# Side-chain changes in a minibinder against a YdcF family protein

## The target and its site

The target is a YdcF family protein from Alphaproteobacteria, and the chain used here may be one domain of the full protein.

Target sequence: MGMLNFMDFGKSKKDDNPFPADRLAPADIALVFGMNSPQRPASHAINLWRQGYVNRLLFTGGFNHQLGAVEAEVMAETARYADIPEDAILIEPNACNTDQNAEFSAQLLAQYPSAPRLLIVTIHFHLKRACLAVARWHGPDAVCGWSCYPSCHYTAENWRESARAQQDITNEASKNRRYYAAEELSS

The site is mostly helical. One stretch of the target presents P38, Q39, R40, S43, I46, N47, R50 and Q51, and another presents V74, T78, Y81 and A82. The loop residues S37, L67, D83, C152 and H153 complete the surface. The binder is a 63-residue miniprotein that meets it with a mixture of strands and loops.

Starting binder sequence: MIEEINIEQLKKLAKNPKYRDKLEEVIKKLESGEIEVAFIDPDKAFLFGEGIRVKLEKKDLKF

Each candidate makes one change to the best design so far and is compared with that design. All structures and all shifts in binding described here come from computation, and none has been measured in the laboratory.

## The contacts at target R40 and Y81

The first candidate carries V37Q, and its predicted binding is weaker. In the starting design, binder V37 lies in a loop and only grazes target R40. Glutamine is longer and can form hydrogen bonds, but the complex no longer settles into a reliable arrangement, so no new contacts can be assigned. The faint original contact does little to explain the loss, and valine stays.

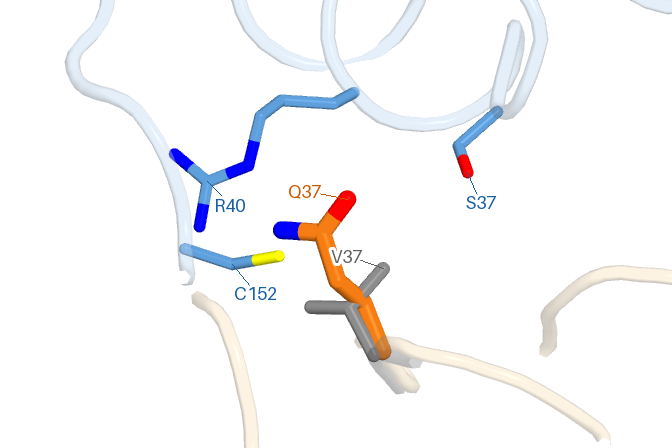
V37Q is shown near target S37, R40 and C152, with the old side chain in gray, the new one in orange and the target's residues in blue. Only one of the repeated predictions is pictured each time, with dashes for its possible hydrogen bonds; a bond that most other predictions lack is treated as absent in the text.

With F46Y, predicted binding becomes stronger. Binder position 46, on the second strand, rests against target Y81 both as phenylalanine and as tyrosine, while elsewhere binder R53 loses its hydrogen bond to Y81. The contacts therefore leave the gain unexplained, although tyrosine may suit a partly exposed position by keeping the ring and adding a hydroxyl that water can solvate. This candidate becomes the best design so far.

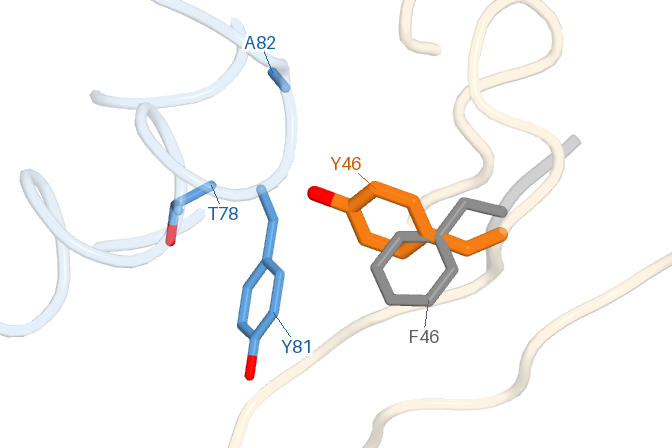
F46Y is shown with target T78, Y81 and A82.

## The charged loop residues

Introducing E50Y weakens predicted binding. Binder E50 sits in a loop, where its backbone hydrogen-bonds to target Q39 and it lies against target L67. The tyrosine variant has no dependable modelled position on the target. Although any residue offers a backbone, a bulky ring may keep the loop from presenting it in the same way. The change is dropped.

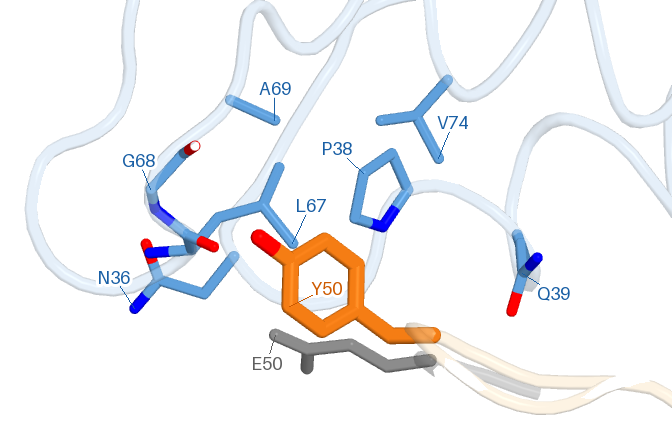
E50Y, with the variant laid onto the earlier design's pose, is shown among target N36, P38, Q39, L67, G68, A69 and V74.

The charge reversal K44E makes predicted binding much weaker. Binder K44 lies against target A82 and D83 and forms a salt bridge with D83, whereas the glutamate variant cannot be placed with confidence. The change both removes an attraction and brings a negative charge close to an aspartate, and this candidate alone cannot separate the two effects. Lysine is retained.

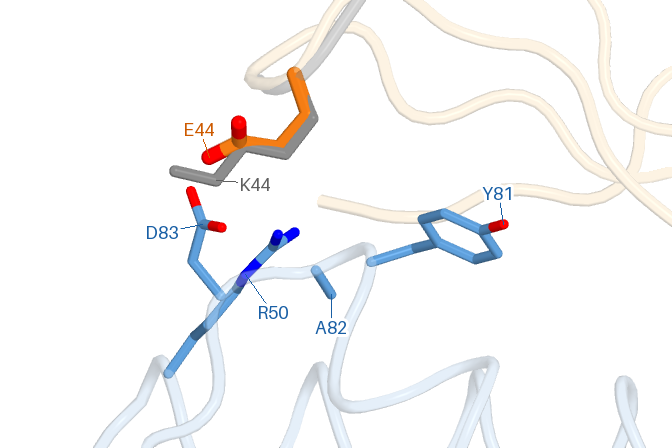
K44E, with the variant laid onto the earlier design's pose, is shown beside target R50, Y81, A82 and D83.

Predicted binding is also much weaker with E36K, a reversal in the opposite direction. In the best design so far, binder E36 hydrogen-bonds to target S37 and H153 and rests on C152. With lysine, the placement of the binder becomes uncertain. A carboxylate accepts hydrogen bonds while a charged lysine amine donates them, so this patch probably prefers an acceptor. The positive charge of nearby target R40 may add to the mismatch, and E36 is kept.

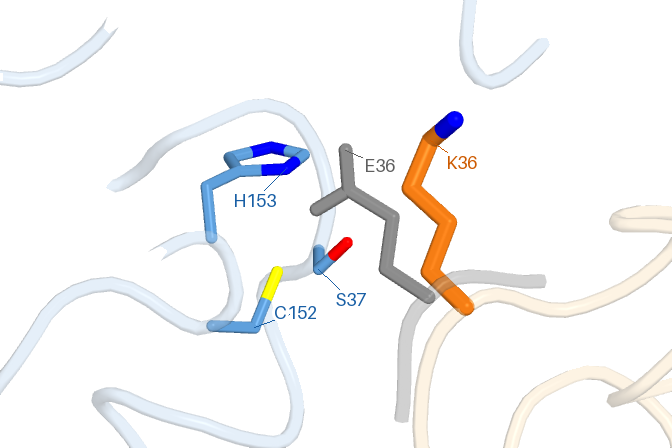
E36K is shown with target S37, C152 and H153.

## The strands facing the target helices

Y46L leads to far weaker predicted binding. The binder's tyrosine lies against target Y81, but the leucine variant yields no trustworthy complex. Since phenylalanine and tyrosine both support this contact, the likely requirement is a broad, flat aromatic face, which branched leucine lacks despite being hydrophobic. Y46 remains.

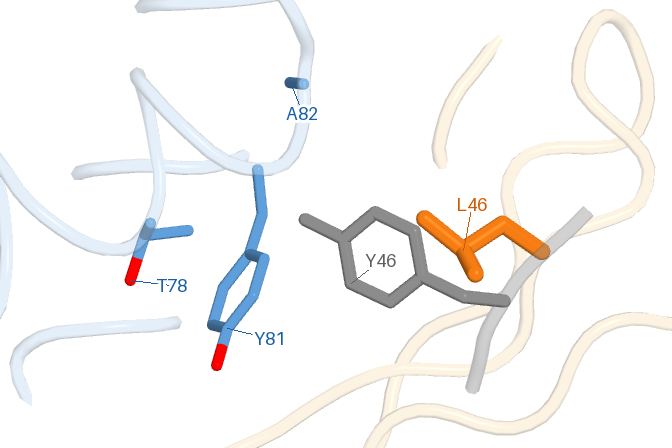
Y46L is shown with target T78, Y81 and A82.

The next candidate, F39A, has weaker predicted binding. Binder F39, on the first strand, spreads across target Q39, R40 and S43, whereas alanine only brushes Q39 and S43. Binder E50 also loses its backbone hydrogen bond to Q39, and a new contact between binder E36 and target S37 does not make up the difference. The ring appears to cover the nonpolar portions of these polar side chains, which a methyl group is too small to do. Phenylalanine stays.

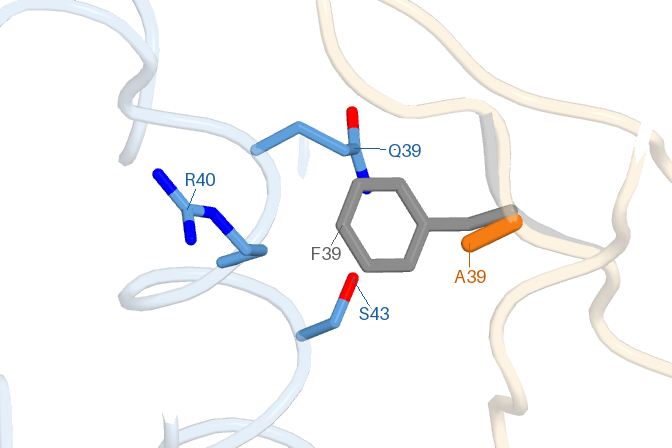
F39A is shown against target Q39, R40 and S43.

Further along the same strand, D41Y weakens predicted binding sharply. Binder D41 forms a salt bridge with target R50, and with tyrosine in its place no reliable binding arrangement emerges. The change removes the arginine's charge partner and inserts a much larger side chain, either of which could be responsible. It is not carried forward.

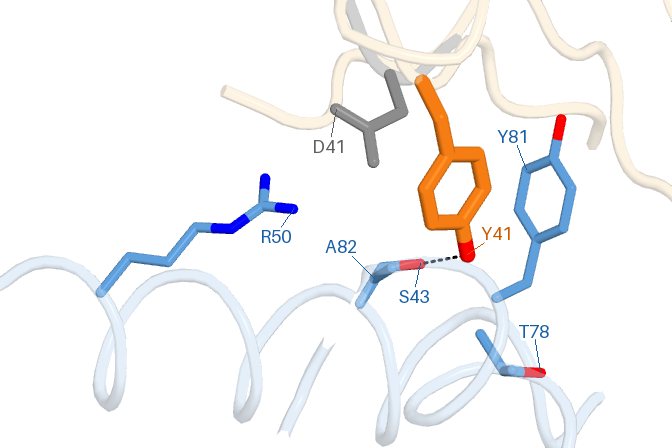
D41Y is shown with target S43, R50, T78, Y81 and A82.

## The loops around the central strands

L61I gives stronger predicted binding. Binder position 61 lies in a loop near the C terminus, and neither leucine nor isoleucine makes a persistent contact with the target, so the interface offers no explanation. Moving the branch point closer to the backbone might alter the binder's own packing, but that is conjecture. The candidate becomes the best design so far, carrying Y46 and I61.

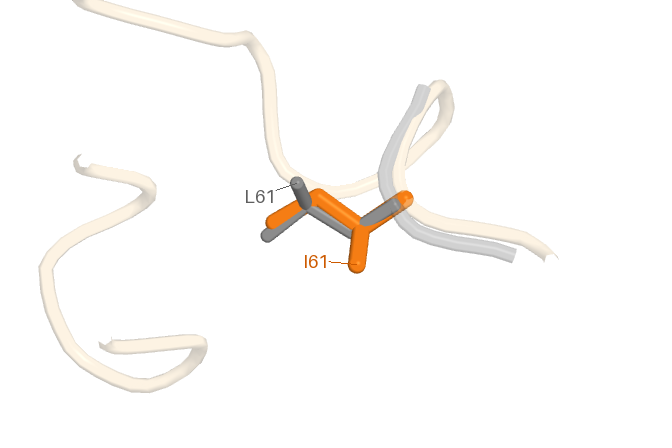
L61I is shown with no target residue close enough to be drawn.

When E50Y is made on this updated background, predicted binding is much weaker. This time the complex can be inspected: the backbone hydrogen bond from binder E50 to target Q39 is gone, and the tyrosine instead lies against target Q39 and V74. The new packing seems a poor exchange for the polar link, consistent with the idea that the ring repositions the loop. Glutamate is kept again.

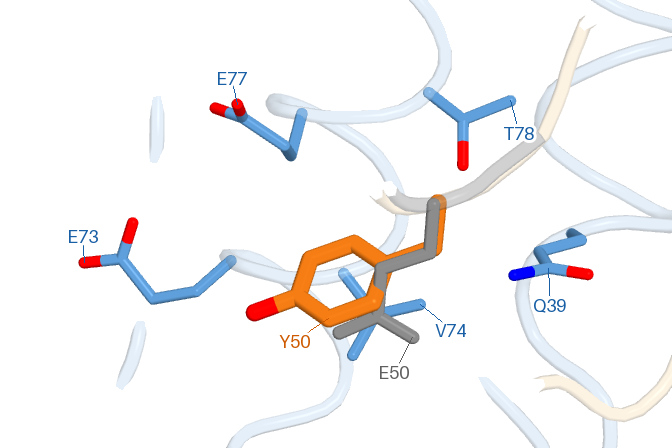
E50Y, with the old binder laid onto the new pose, is shown with target Q39, E73, V74, E77 and T78.

With V37D, predicted binding is much stronger. Binder V37 by now rests against target R40, and aspartate preserves that contact while adding a salt bridge. Binder E50 adjusts as well, trading its backbone hydrogen bond to target Q39 for one through its side chain and settling against target L67. Neutral glutamine lowered predicted binding at position 37, albeit on an earlier background, so the benefit probably comes from a short, negatively charged side chain rather than from polarity alone. D37 joins Y46 and I61 in the best design so far.

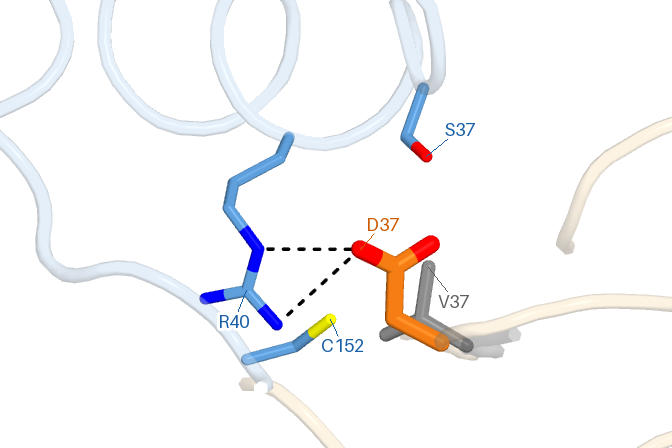
V37D is shown near target S37, R40 and C152.

## The helical face from target Q39 to N47

F39Y makes predicted binding far weaker. Like phenylalanine, the binder's tyrosine covers target Q39, R40 and S43, and it even adds a hydrogen bond to R40. However, binder D37 no longer packs against R40, and binder E50 loses its hydrogen bond to Q39. The hydroxyl may disturb an arrangement that already fits closely, so the substitution that helped at position 46 does not transfer here. F39 is retained.

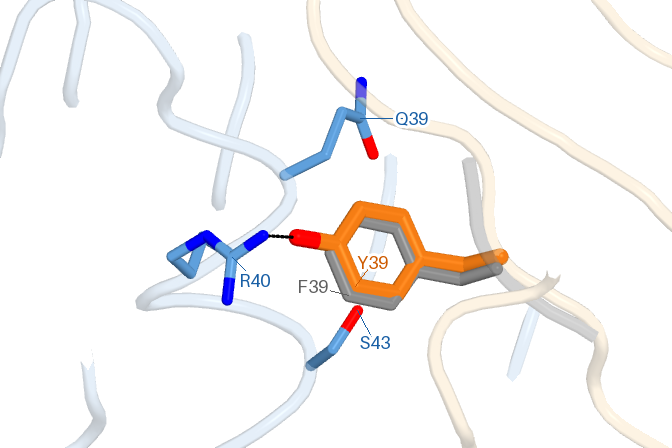
F39Y is shown against target Q39, R40 and S43.

Near the binder's N terminus, I2F produces much weaker predicted binding. Binder I2 nestles against target S43 and I46 while its backbone hydrogen-bonds to N47. The phenylalanine variant has no well-defined position on the target. A plausible reading is that the larger ring cannot fit while the backbone stays close enough to reach N47. Isoleucine stays.

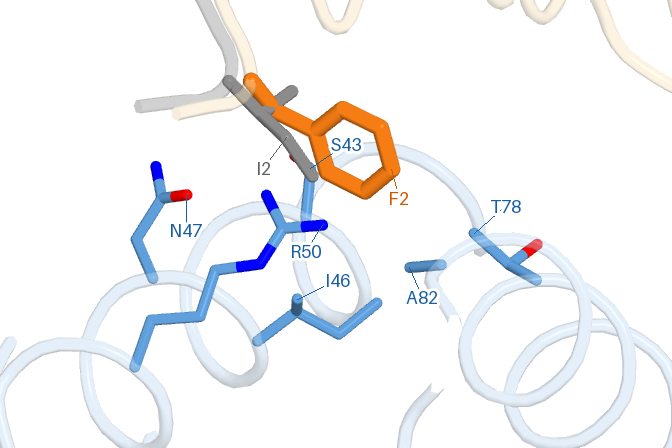
I2F is shown with target S43, I46, N47, R50, T78 and A82.

Predicted binding falls steeply with F39S. The binder gives up the ring that spans target Q39, R40 and S43, and the resulting complex is too uncertain for its contacts to be read. Serine might seem a natural partner for such polar residues, but like alanine it is probably too small to cover them. The change is set aside.

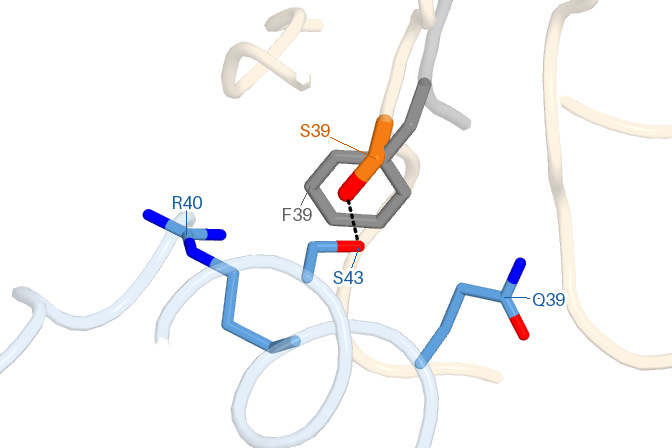
F39S is shown against target Q39, R40 and S43.

F39M likewise leaves predicted binding much weaker. Methionine keeps the contact with target Q39 but not those with R40 and S43, and binder E50 again loses its hydrogen bond to Q39. A flexible hydrophobic chain apparently cannot replace a rigid ring. Taken together, the alanine, tyrosine, serine and methionine variants suggest that this position depends on the particular size and shape of phenylalanine, which is kept.

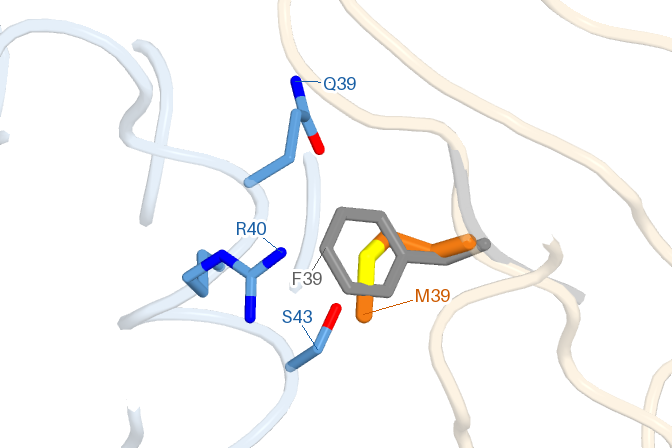
F39M is shown against target Q39, R40 and S43.

## The edge at target A82 and D83

K44S leaves predicted binding essentially unchanged. The binder's serine still touches target A82 but loses the packing and salt bridge that lysine makes with D83. Elsewhere, binder D43 comes to rest on target R50 and binder F48 on target Y81, while binder E50 loses its hydrogen bond to target Q39. The salt bridge thus appears dispensable, perhaps because other contacts compensate, and the large loss with K44E more likely reflects repulsion from D83. With no clear gain, lysine stays.

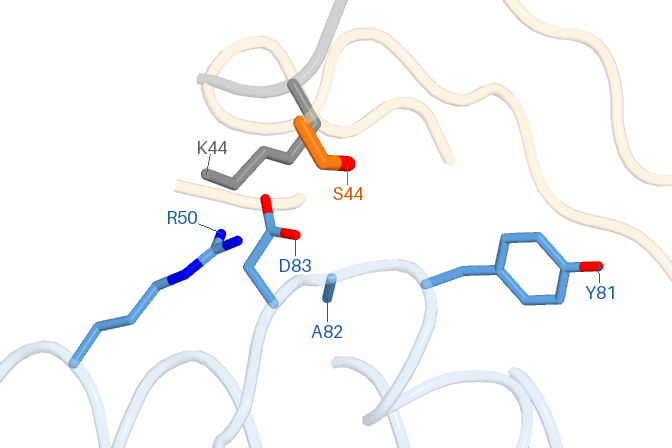
K44S is shown beside target R50, Y81, A82 and D83.

## The interface as a whole

The best design overall combines F46Y, L61I and V37D. Its predicted binding is much stronger than that of the starting design, and its interface is modelled with confidence.

Final binder sequence: MIEEINIEQLKKLAKNPKYRDKLEEVIKKLESGEIEDAFIDPDKAYLFGEGIRVKLEKKDIKF

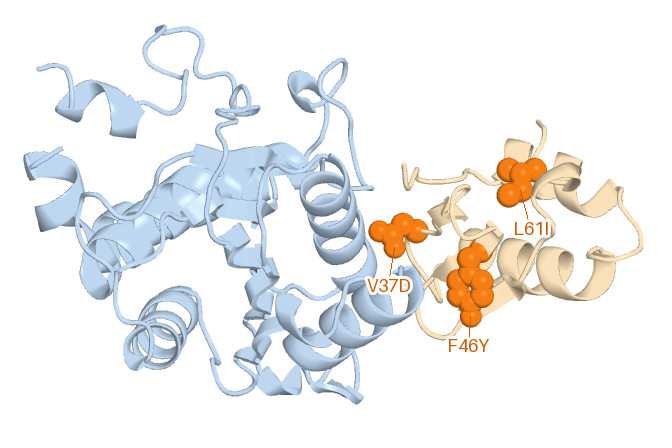
The whole final complex is shown with the target in pale blue, the binder in pale orange and the side chains that differ from the start as orange spheres.

The predictions favor a binder that combines well-fitted rings with acidic side chains. Phenylalanine at binder position 39 covers target Q39, R40 and S43, and an aromatic residue at 46, preferably tyrosine, meets target Y81. Aspartates at 37 and 41 pair with target R40 and R50, respectively. Glutamate at 36 engages target S37 and H153, and glutamate at 50 reaches target Q39 and L67. Isoleucine suits position 2 beside target S43 and I46, and is also preferred at 61 for reasons the contacts do not reveal. Binder M1, E4, D43, F48 and R53 also touch the target, but their preferences remain untested.

The same predictions argue against large rings at binder positions 2, 41 and 50, glutamine at 37, leucine at 46, and any of the tested replacements for F39. Charge should suit its surroundings: lysine is disfavored at 36, and position 44 accepts lysine or serine but should not present a glutamate to target D83.